# Shaping an antibody against a SnoaL-like protein

The target is a SnoaL-like domain-containing protein. The site in question spans helices, neighbouring loops and a stretch of strand, and the binder is an antibody Fv. Every structure here, and every effect on binding, is computed rather than measured.

The target sequence: MSQADLCRAYLQALNEGNLENVLSLFVPGAVVSSPLYGMKSVEDFYRELFNDTNQSTTTLLNVFSSDAKTVALHFHYKWRMKNEKVVNFECVDVFKLNSDANKFEKITIIYDTHPLRAAFDDVKMS

The starting antibody: VH: EVQLVESGGGLVQPGRSLRLSCTASGFTAKYKGFSWVRQAPGKGLEWVAEIRSDLYGYHTEYAESVKGRFTISRDDSKSIVYLQMNSLRTEDTALYYCTRLNISGKYRRGPQHRYMDVWGKGTTVTVSS VL: DIQMTQSPSSVSASVGDRVTITCRASQSISNFLNWYQQKPGKAPKLLIYAASKLQSGVPSRFSGSGSGTDFTLTISSLQPEDFASYFCQQSYRAPWTFGGGTKVEME

This is the structural model for those sequences.
């Protein structure tokens, strides 16, 4: 699969609420840096994200490659949380691929937390 | 290459036991659910059992016709799924397929779309006197 | 248990024909329906999930439609490799029942 194919598969798995397909794109032991959730293993992060989420709607905006092992995915995220609050934001995910370039070993998630912080705090208090 | 390879089929007498194995390769098996589907000679398809991934606590489900007699299990370190078949009956005679489950839907709650996106070639179980 | 009734049980068709296969559920299953293809002596292959979503690698001549109780698989222009049996399966509630199948054979 190309880097763009991996990114499309990632967004599709998020849109379909398919936790198993999200995690299948990562090597075991892969890590996440999240602005709201902090540093976590991908298993802990996506379990927690899915537990906080009623629906995700992602729209691909662009895919940027710097070399064979680094890809940035730019997309729009409509996030309907478990308390039914809805937030919309643009997100950039920077992925590092494994040596075979067929799975992700690290994701750095980048977005502006300001429009989301109150809603996120409410979700974590409930 | 994504593959599921079944083994352990054979000819057995009614009342005996048999254990089927399914070896998964070409994907990260621990993150996937699996099922067994059987097809009697000249007949249609019948779902038998399923097992979810560790992400869902290895939850299992069984068809009523096999409940209490069959046990599905998995060893993620070996990427193997098992079907232990006890108290076999002649109506259990079939080609047994291992399948990979793909499960999507709402995140926390609600019905999930489940479908079998990879199938093995099957292993034949014949139960006769 | 949710019964799945397919019709017709067989259809004779020629290459290039439009073929339509129907599947009816004994109760509403929303869009929780899959379609599988099985060639003689081979394992089934997933074609469509969620009533209308095409599995990756499946030709666009295959399409699915319907919701509730009535579902249709359509092959817009039959190809030689499409002579096979087709099964629907509901994924609404266990047990995950299959239809009885439809055999598409050469006229």
């Amino acid at each position: 699969m190309s880097q763009a194919d991996l990114c499309r598969a990632y967004l599709q798995a998020l849109n379909e609420g398919n936790l198993e397909n999200v995690l299948s794109l990562f090597v075991p032991g892969a890590v996440v840096s999240s602005p709201l959730y902090g540093m976590k293993s991908v298993e802990d992060f996506y379990r927690e994200l899915f537990n906080d989420t009623n629906q995700s709607t992602t729209t691909l905006l662009n895919v940027f490659s710097s070399d064979a092992k680094t890809v940035a995915l730019h997309f729009h995220y409509k996030w309907r949380m478990k308390n039914e609050k809805v937030v919309n934001f643009e997100c950039v995910d920077v992925f590092k691929l494994n040596s075979d370039a067929n799975k992700f070993e690290k994701i750095t998630i980048i977005y502006d937390t300001h429009p989301l912080r109150a809603a996120f705090d409410d979700v974590k208090m409930s | 290459e994504v593959q599921l390879v079944e083994s352990g089929g054979g000819l057995v007498q009614p009342g005996r036991s048999l254990r089927l194995s399914c070896t998964a390769s070409g994907f990260t098996a621990k993150y996937k659910g699996f099922s067994w589907v059987r097809q009697a000679p000249g007949k249609g398809l019948e779902w038998v059992a399923e097992i979810r991934s560790d992400l869902y606590g290895y939850h299992t489900e069984y068809a009523e016709s096999v409940k209490g007699r069959f046990t599905i299990s998995r060893d993620d370190s070996k990427s193997i799924v098992y079907l232990q078949m006890n108290s076999l009956r002649t109506e259990d005679t079939a080609l047994y397929y291992c399948t990979r489950l793909n499960i999507s839907g709402k995140y926390r709650r609600g019905p999930q779309h489940r479908y079998m996106d990879v199938w093995g070639k099957g292993t034949t179980v014949t139960v006769s006197s | 248990d949710i019964q799945m009734t397919q019709s017709p049980s067989s259809v004779s068709a020629s290459v290039g024909d439009r073929v339509t296969i129907t599947c009816r559920a004994s109760q509403s299953i929303s869009n929780f329906l899959n379609w599988y293809q099985q060639k003689p002596g081979k394992a089934p292959k997933l074609l469509i999930y969620a009533a209308s979503k095409l599995q990756s690698g499946v030709p666009s001549r295959f399409s699915g439609s319907g919701s509730g109780t009535d579902f249709t698989l359509t092959i817009s222009s039959l190809q030689p490799e499409d002579f096979a049996s087709y099964f629907c399966q509901q994924s609404y509630r266990a047990p995950w029942t299959f239809g009885g199948g439809t055999k598409v054979e050469m006229e």

Numbering runs sequentially along each chain. Each design is made from, and compared with, the parent sequence, meaning the best one so far.

## 1. Heavy-chain Gly105

In CDR-H3, heavy-chain Gly105 makes a backbone-to-backbone hydrogen bond with target Glu16. What does lysine in its place do?

Binding is expected to stay about the same, so the parent sequence stands. Lysine keeps the backbone bond but forms no salt bridge with Glu16, suggesting that its charge goes unused.

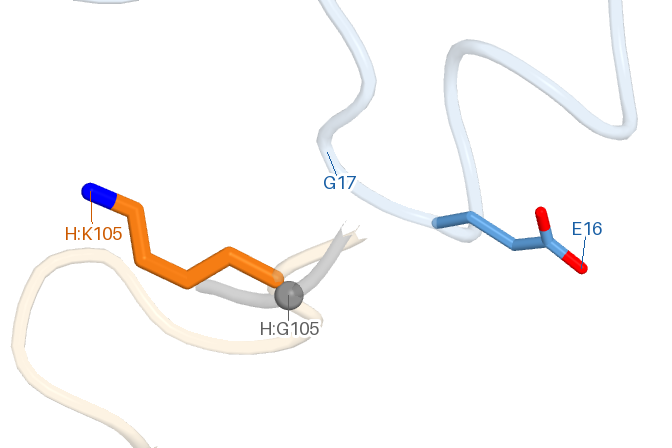
Lysine (orange) in place of heavy-chain Gly105 (gray), with target Glu16 and Gly17 (blue). Dashes in these pictures mark polar contacts in a single prediction; a bond that most other predictions lack is treated as absent in the text.

## 2. Heavy-chain Lys106

Heavy-chain Lys106 only grazes target Gly17 and Asn54. How does phenylalanine fare in its place?

It is expected to help and is carried forward. The ring rests against target Gly17, Phe50 and the stretch from Thr53 to Ser56. A flat, nonpolar group probably covers this surface better than a flexible, charged one.

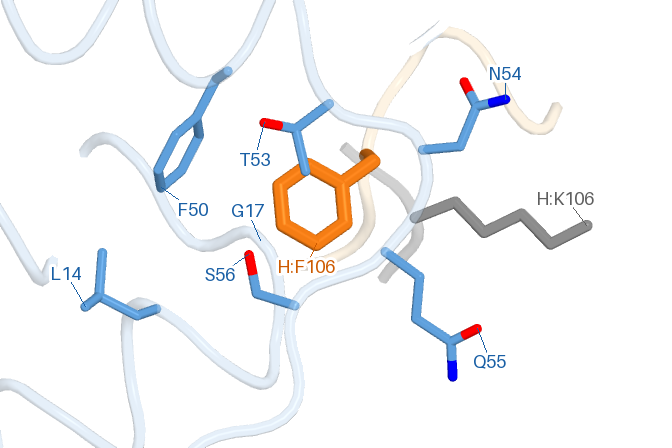
Phenylalanine in place of heavy-chain Lys106, with target Gly17, Phe50 and Thr53 to Ser56.

## 3. Heavy-chain Ser104 and Tyr107

Heavy-chain Ser104 lies against target Glu16 and Asn18, while heavy-chain Tyr107 hydrogen-bonds to target Asn51. What follows from isoleucine in place of Ser104 and phenylalanine in place of Tyr107?

The pair is expected to hurt and is dropped. Ile104 keeps serine's neighbours, Phe107 moves onto much of the surface used by heavy-chain Phe106, and heavy-chain Ile103 loses its backbone bond to Asn18. The two rings may compete, though neither substitution can be blamed alone.

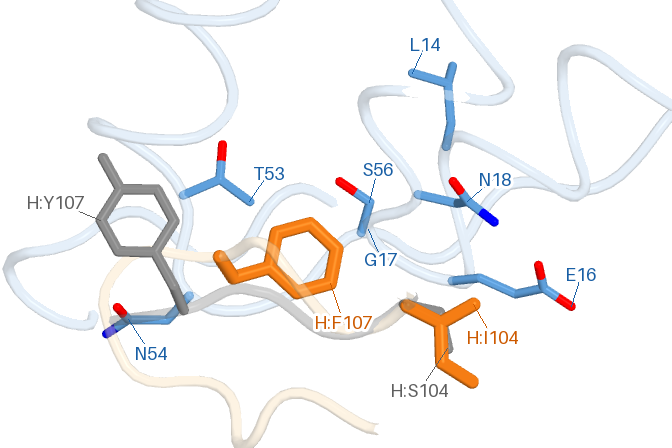
Heavy-chain isoleucine 104 and phenylalanine 107 replacing serine and tyrosine, with target Glu16, Asn18 and Asn54.

## 4. Heavy-chain Asp54 and Tyr107

Heavy-chain Asp54, in CDR-H2, brushes target Arg47, and heavy-chain Tyr107 still bonds to target Asn51. What about lysine in place of Asp54 with proline in place of Tyr107?

Together they are expected to help, and both join the parent sequence. Lys54 finds no lasting contact, while Pro107 sits against target Phe50 and Asn51. Proline may steady the loop by restricting its backbone, but this design cannot separate the two contributions.

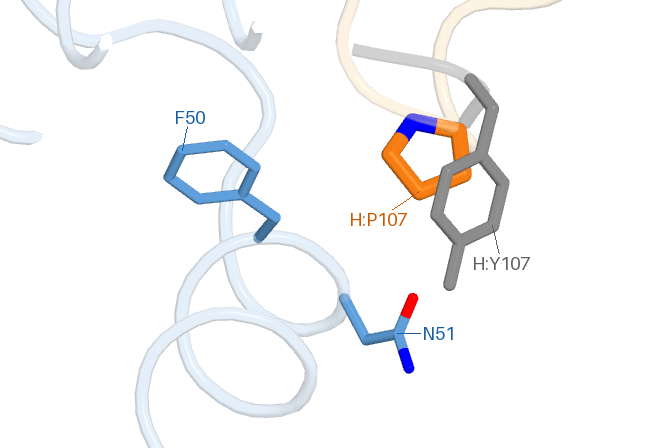
Proline in place of heavy-chain Tyr107, with target Phe50 and Asn51.

## 5. Heavy-chain Gly105

The backbone of heavy-chain Gly105 now bonds to those of target Glu16 and Gly17. Does leucine in its place change anything?

Leucine is expected to help, so it stays. Both bonds survive, and the residue now packs against target Gly17 and Phe50. Since lysine made little difference in an earlier parent sequence, the benefit probably comes from nonpolar shape rather than size alone.

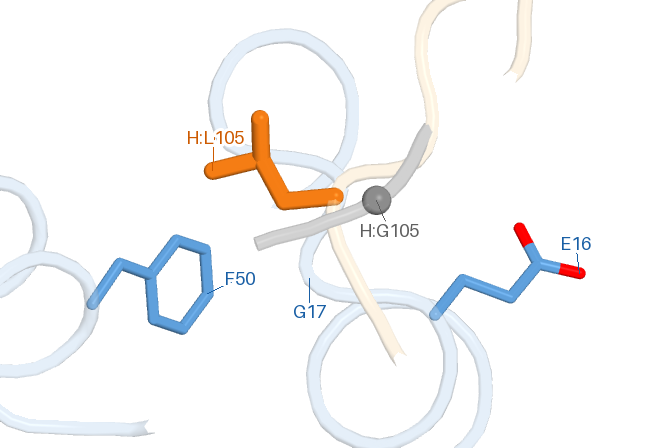
Leucine in place of heavy-chain Gly105, with target Glu16, Gly17 and Phe50.

## 6. Heavy-chain Tyr31

In CDR-H1, heavy-chain Tyr31 leans on Leu23 and Ser24 of a target helix. What happens with histidine in its place?

This substitution is expected to hurt, and tyrosine remains. Histidine reaches Leu23 but not Ser24, and heavy-chain Leu105 loses its contact with target Phe50. The smaller, more polar ring may cover the helix less well and let the antibody shift.

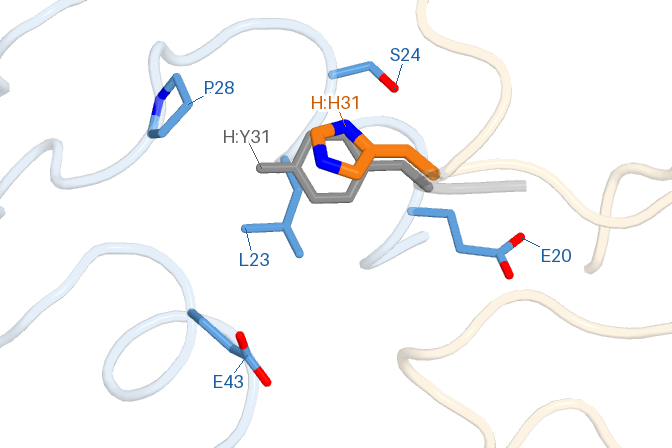
Histidine in place of heavy-chain Tyr31, with target Leu23, Ser24 and Glu43.

## 7. Heavy-chain Tyr115 and light-chain Tyr49

Target Glu16 takes a hydrogen bond from light-chain framework residue Tyr49 and scarcely meets heavy-chain Tyr115. What comes of arginine in place of Tyr49 and histidine in place of Tyr115?

Little change in binding is expected, and neither is kept. Arg49 forms a salt bridge with Glu16, while His115 has no stable target contact. The bridge may be worth no more than the hydrogen bond it replaces, or the substitutions may offset each other.

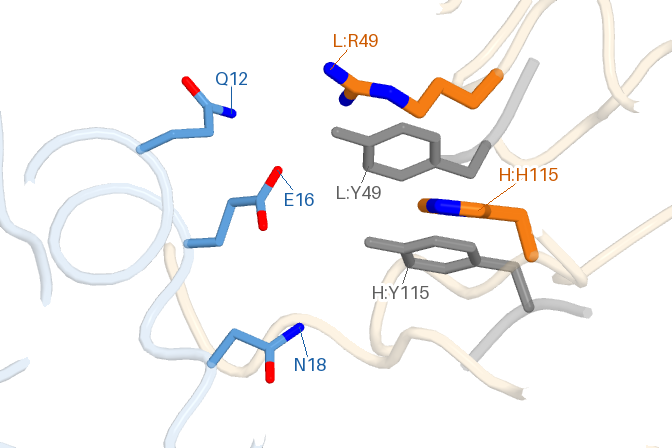
Light-chain arginine 49 and heavy-chain histidine 115 replacing tyrosines, with target Gln12, Glu16 and Asn18.

## 8. Heavy-chain Phe106

Heavy-chain Phe106 touches target Asn15 to Gly17, Phe50, and Thr53 to Ser56. How does asparagine in its place compare?

It is expected to hurt badly and is discarded. The antibody cannot be placed reliably on the target, so the new contacts are unknown. A small polar amide presumably cannot replace the ring's broad packing.

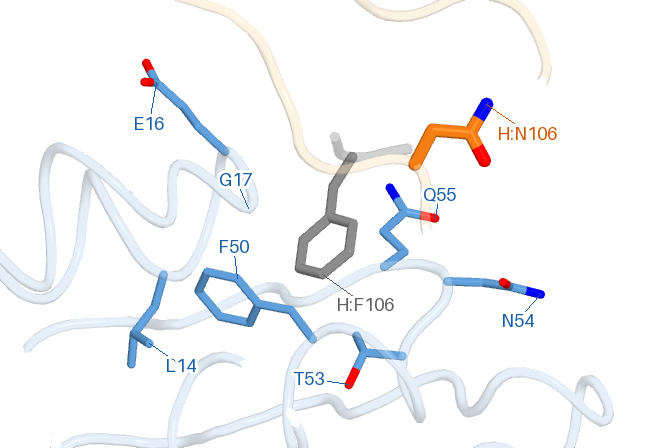
Asparagine in place of heavy-chain Phe106, overlaid on the parent's pose, with target Gly17, Phe50 and Thr53.

## 9. Heavy-chain Leu105

Heavy-chain Leu105 packs against target Gly17 and Phe50, besides making its two backbone bonds. What would threonine do in its place?

Threonine is expected to hurt, so leucine stays. It still hydrogen-bonds to the backbone of target Glu16 and Gly17, but the packing disappears. This supports the idea that leucine's advantage lies in nonpolar contact.

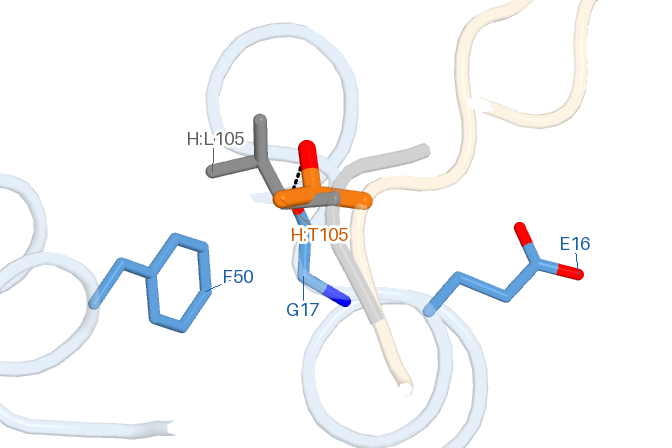
Threonine in place of heavy-chain Leu105, with target Glu16, Gly17 and Phe50.

## 10. Heavy-chain Asn102

Earlier in CDR-H3, heavy-chain Asn102 hydrogen-bonds to target Asn18. Does glutamine in its place matter?

The substitution is expected to help and enters the parent sequence. Gln102 bonds to both target Asn18 and Asn21, probably because one extra methylene brings the amide within reach of both.

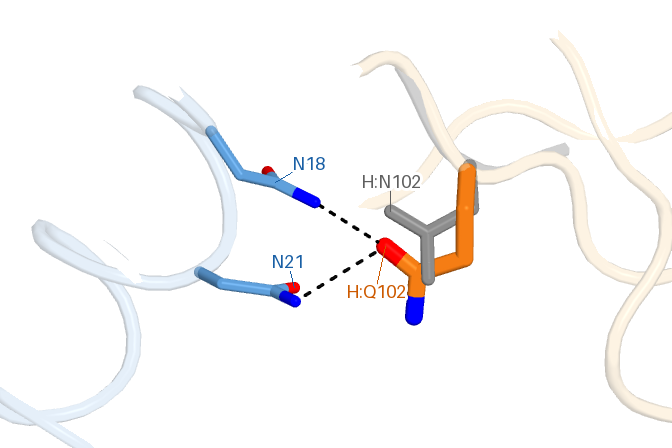
Glutamine in place of heavy-chain Asn102, with target Asn18 and Asn21.

## 11. Heavy-chain Thr28 and Phe106

Heavy-chain Thr28, in CDR-H1, hydrogen-bonds to target Lys103, and heavy-chain Phe106 covers the patch around target Phe50. How does a design fare with valine in place of Thr28 and tyrosine in place of Phe106?

It is expected to hurt greatly, and the parent sequence stands. Valine, lacking a hydroxyl, loses the Lys103 bond. Tyrosine keeps the ring's contacts except Phe50, perhaps because its hydroxyl fits poorly there. Either loss, or both, could be responsible.

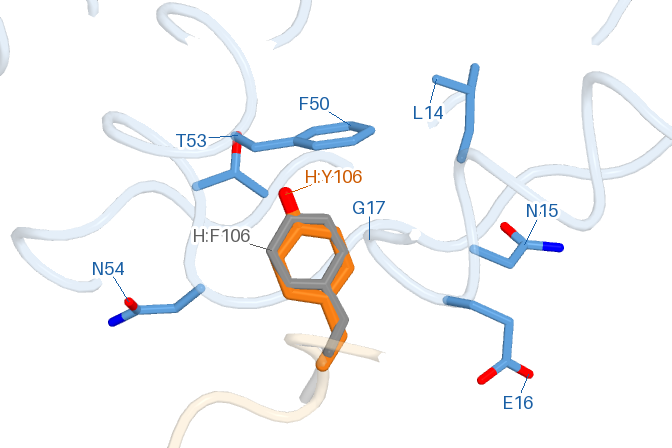
Tyrosine in place of heavy-chain Phe106, with target Glu16, Gly17, Phe50 and Thr53.

## 12. Heavy-chain Ser104 and Phe106

Heavy-chain Ser104 now hydrogen-bonds to target Glu16, while heavy-chain Phe106 spans from target Gly17 to the strand. What results from phenylalanine in place of Ser104 and leucine in place of Phe106?

This pair is expected to hurt severely and is set aside. Phe104 touches Glu16 without bonding to it, and light-chain Tyr49 loses its hold there too. Leu106 misses target Phe50 and Asn54 to Ser56. Crowding at 104 and reduced coverage at 106 are both plausible causes.

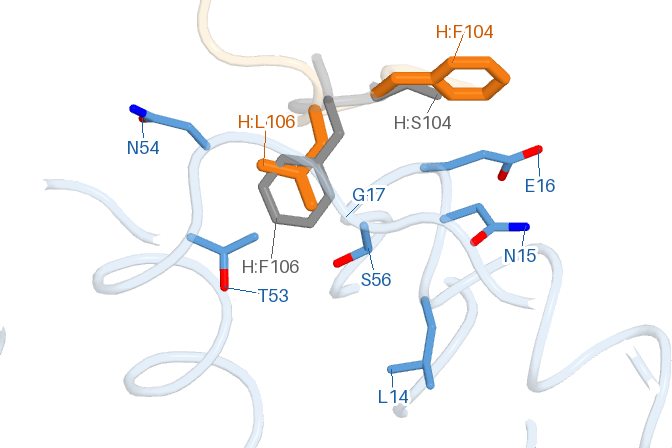
Heavy-chain phenylalanine 104 and leucine 106 replacing serine and phenylalanine, with target Glu16, Gly17 and Thr53.

## 13. Heavy-chain Pro107

Heavy-chain Pro107 now rests on target Gln55. What does glutamine bring in its place?

It is expected to hurt a great deal, and proline is retained. Glutamine gains a hydrogen bond to target Asn54, but heavy-chain Leu105 loses its backbone bond to target Glu16 and its packing against Gly17. Proline's value may lie in holding its neighbours in position.

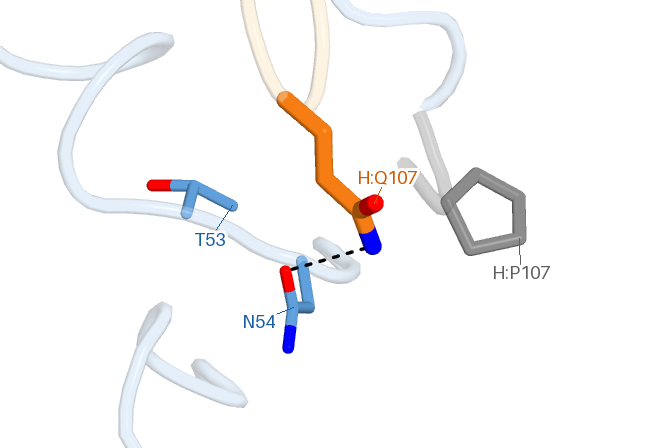
Glutamine in place of heavy-chain Pro107, with the parent overlaid on the new pose, beside target Thr53 and Asn54.

## 14. Heavy-chain Pro107

With heavy-chain Pro107 still against target Gln55, what about glutamate in its place?

Glutamate is also expected to hurt sharply and is not kept. No dependable arrangement of the complex emerges, so contacts cannot explain the result. Because neutral glutamine also fares poorly, lost rigidity seems a likelier cause than charge alone.

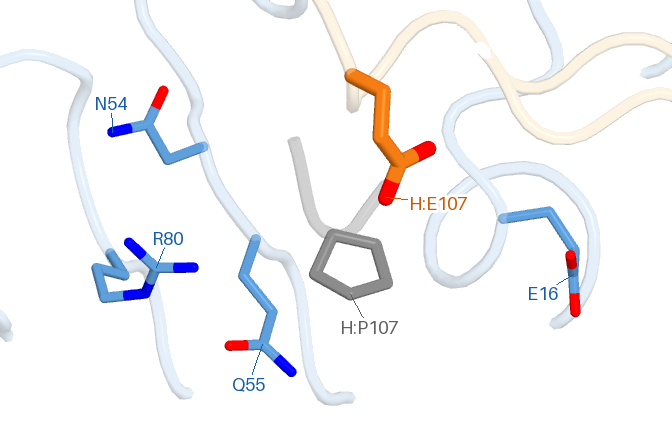
Glutamate in place of heavy-chain Pro107, overlaid on the parent's pose, with target Asn54, Gln55 and Arg80.

## What this target wants

The best overall is design 10, predicted to bind far better than the start. It carries heavy-chain Lys54, Gln102, Leu105, Phe106 and Pro107, and its interface is modelled with confidence.

Its sequence: VH: EVQLVESGGGLVQPGRSLRLSCTASGFTAKYKGFSWVRQAPGKGLEWVAEIRSKLYGYHTEYAESVKGRFTISRDDSKSIVYLQMNSLRTEDTALYYCTRLQISLFPRRGPQHRYMDVWGKGTTVTVSS VL: DIQMTQSPSSVSASVGDRVTITCRASQSISNFLNWYQQKPGKAPKLLIYAASKLQSGVPSRFSGSGSGTDFTLTISSLQPEDFASYFCQQSYRAPWTFGGGTKVEME

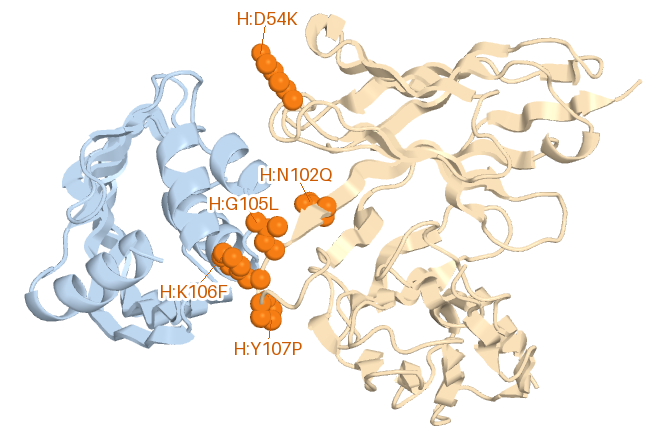
The whole final complex, with the target pale blue, the antibody pale orange and the substituted side chains as orange spheres.

The predictions favor an interface centred on heavy-chain CDR-H3, whose backbone pairs with target Glu16 and Gly17. In that loop they favor leucine at 105 and phenylalanine at 106 to cover target Phe50 and its surroundings, proline at 107, probably for rigidity, and glutamine at 102 to reach target Asn18 and Asn21. Heavy-chain Tyr31 adds packing against the target helix.

They argue against small polar side chains at heavy-chain 105 and 106, glutamine or glutamate at 107, and histidine at 31. Bulk at 104, valine at 28, tyrosine or leucine at 106 and phenylalanine at 107 also look risky, though each appears only in paired substitutions. Added positive charge near target Glu16 shows no predicted gain: this site appears to reward close nonpolar packing and well-placed hydrogen bonds.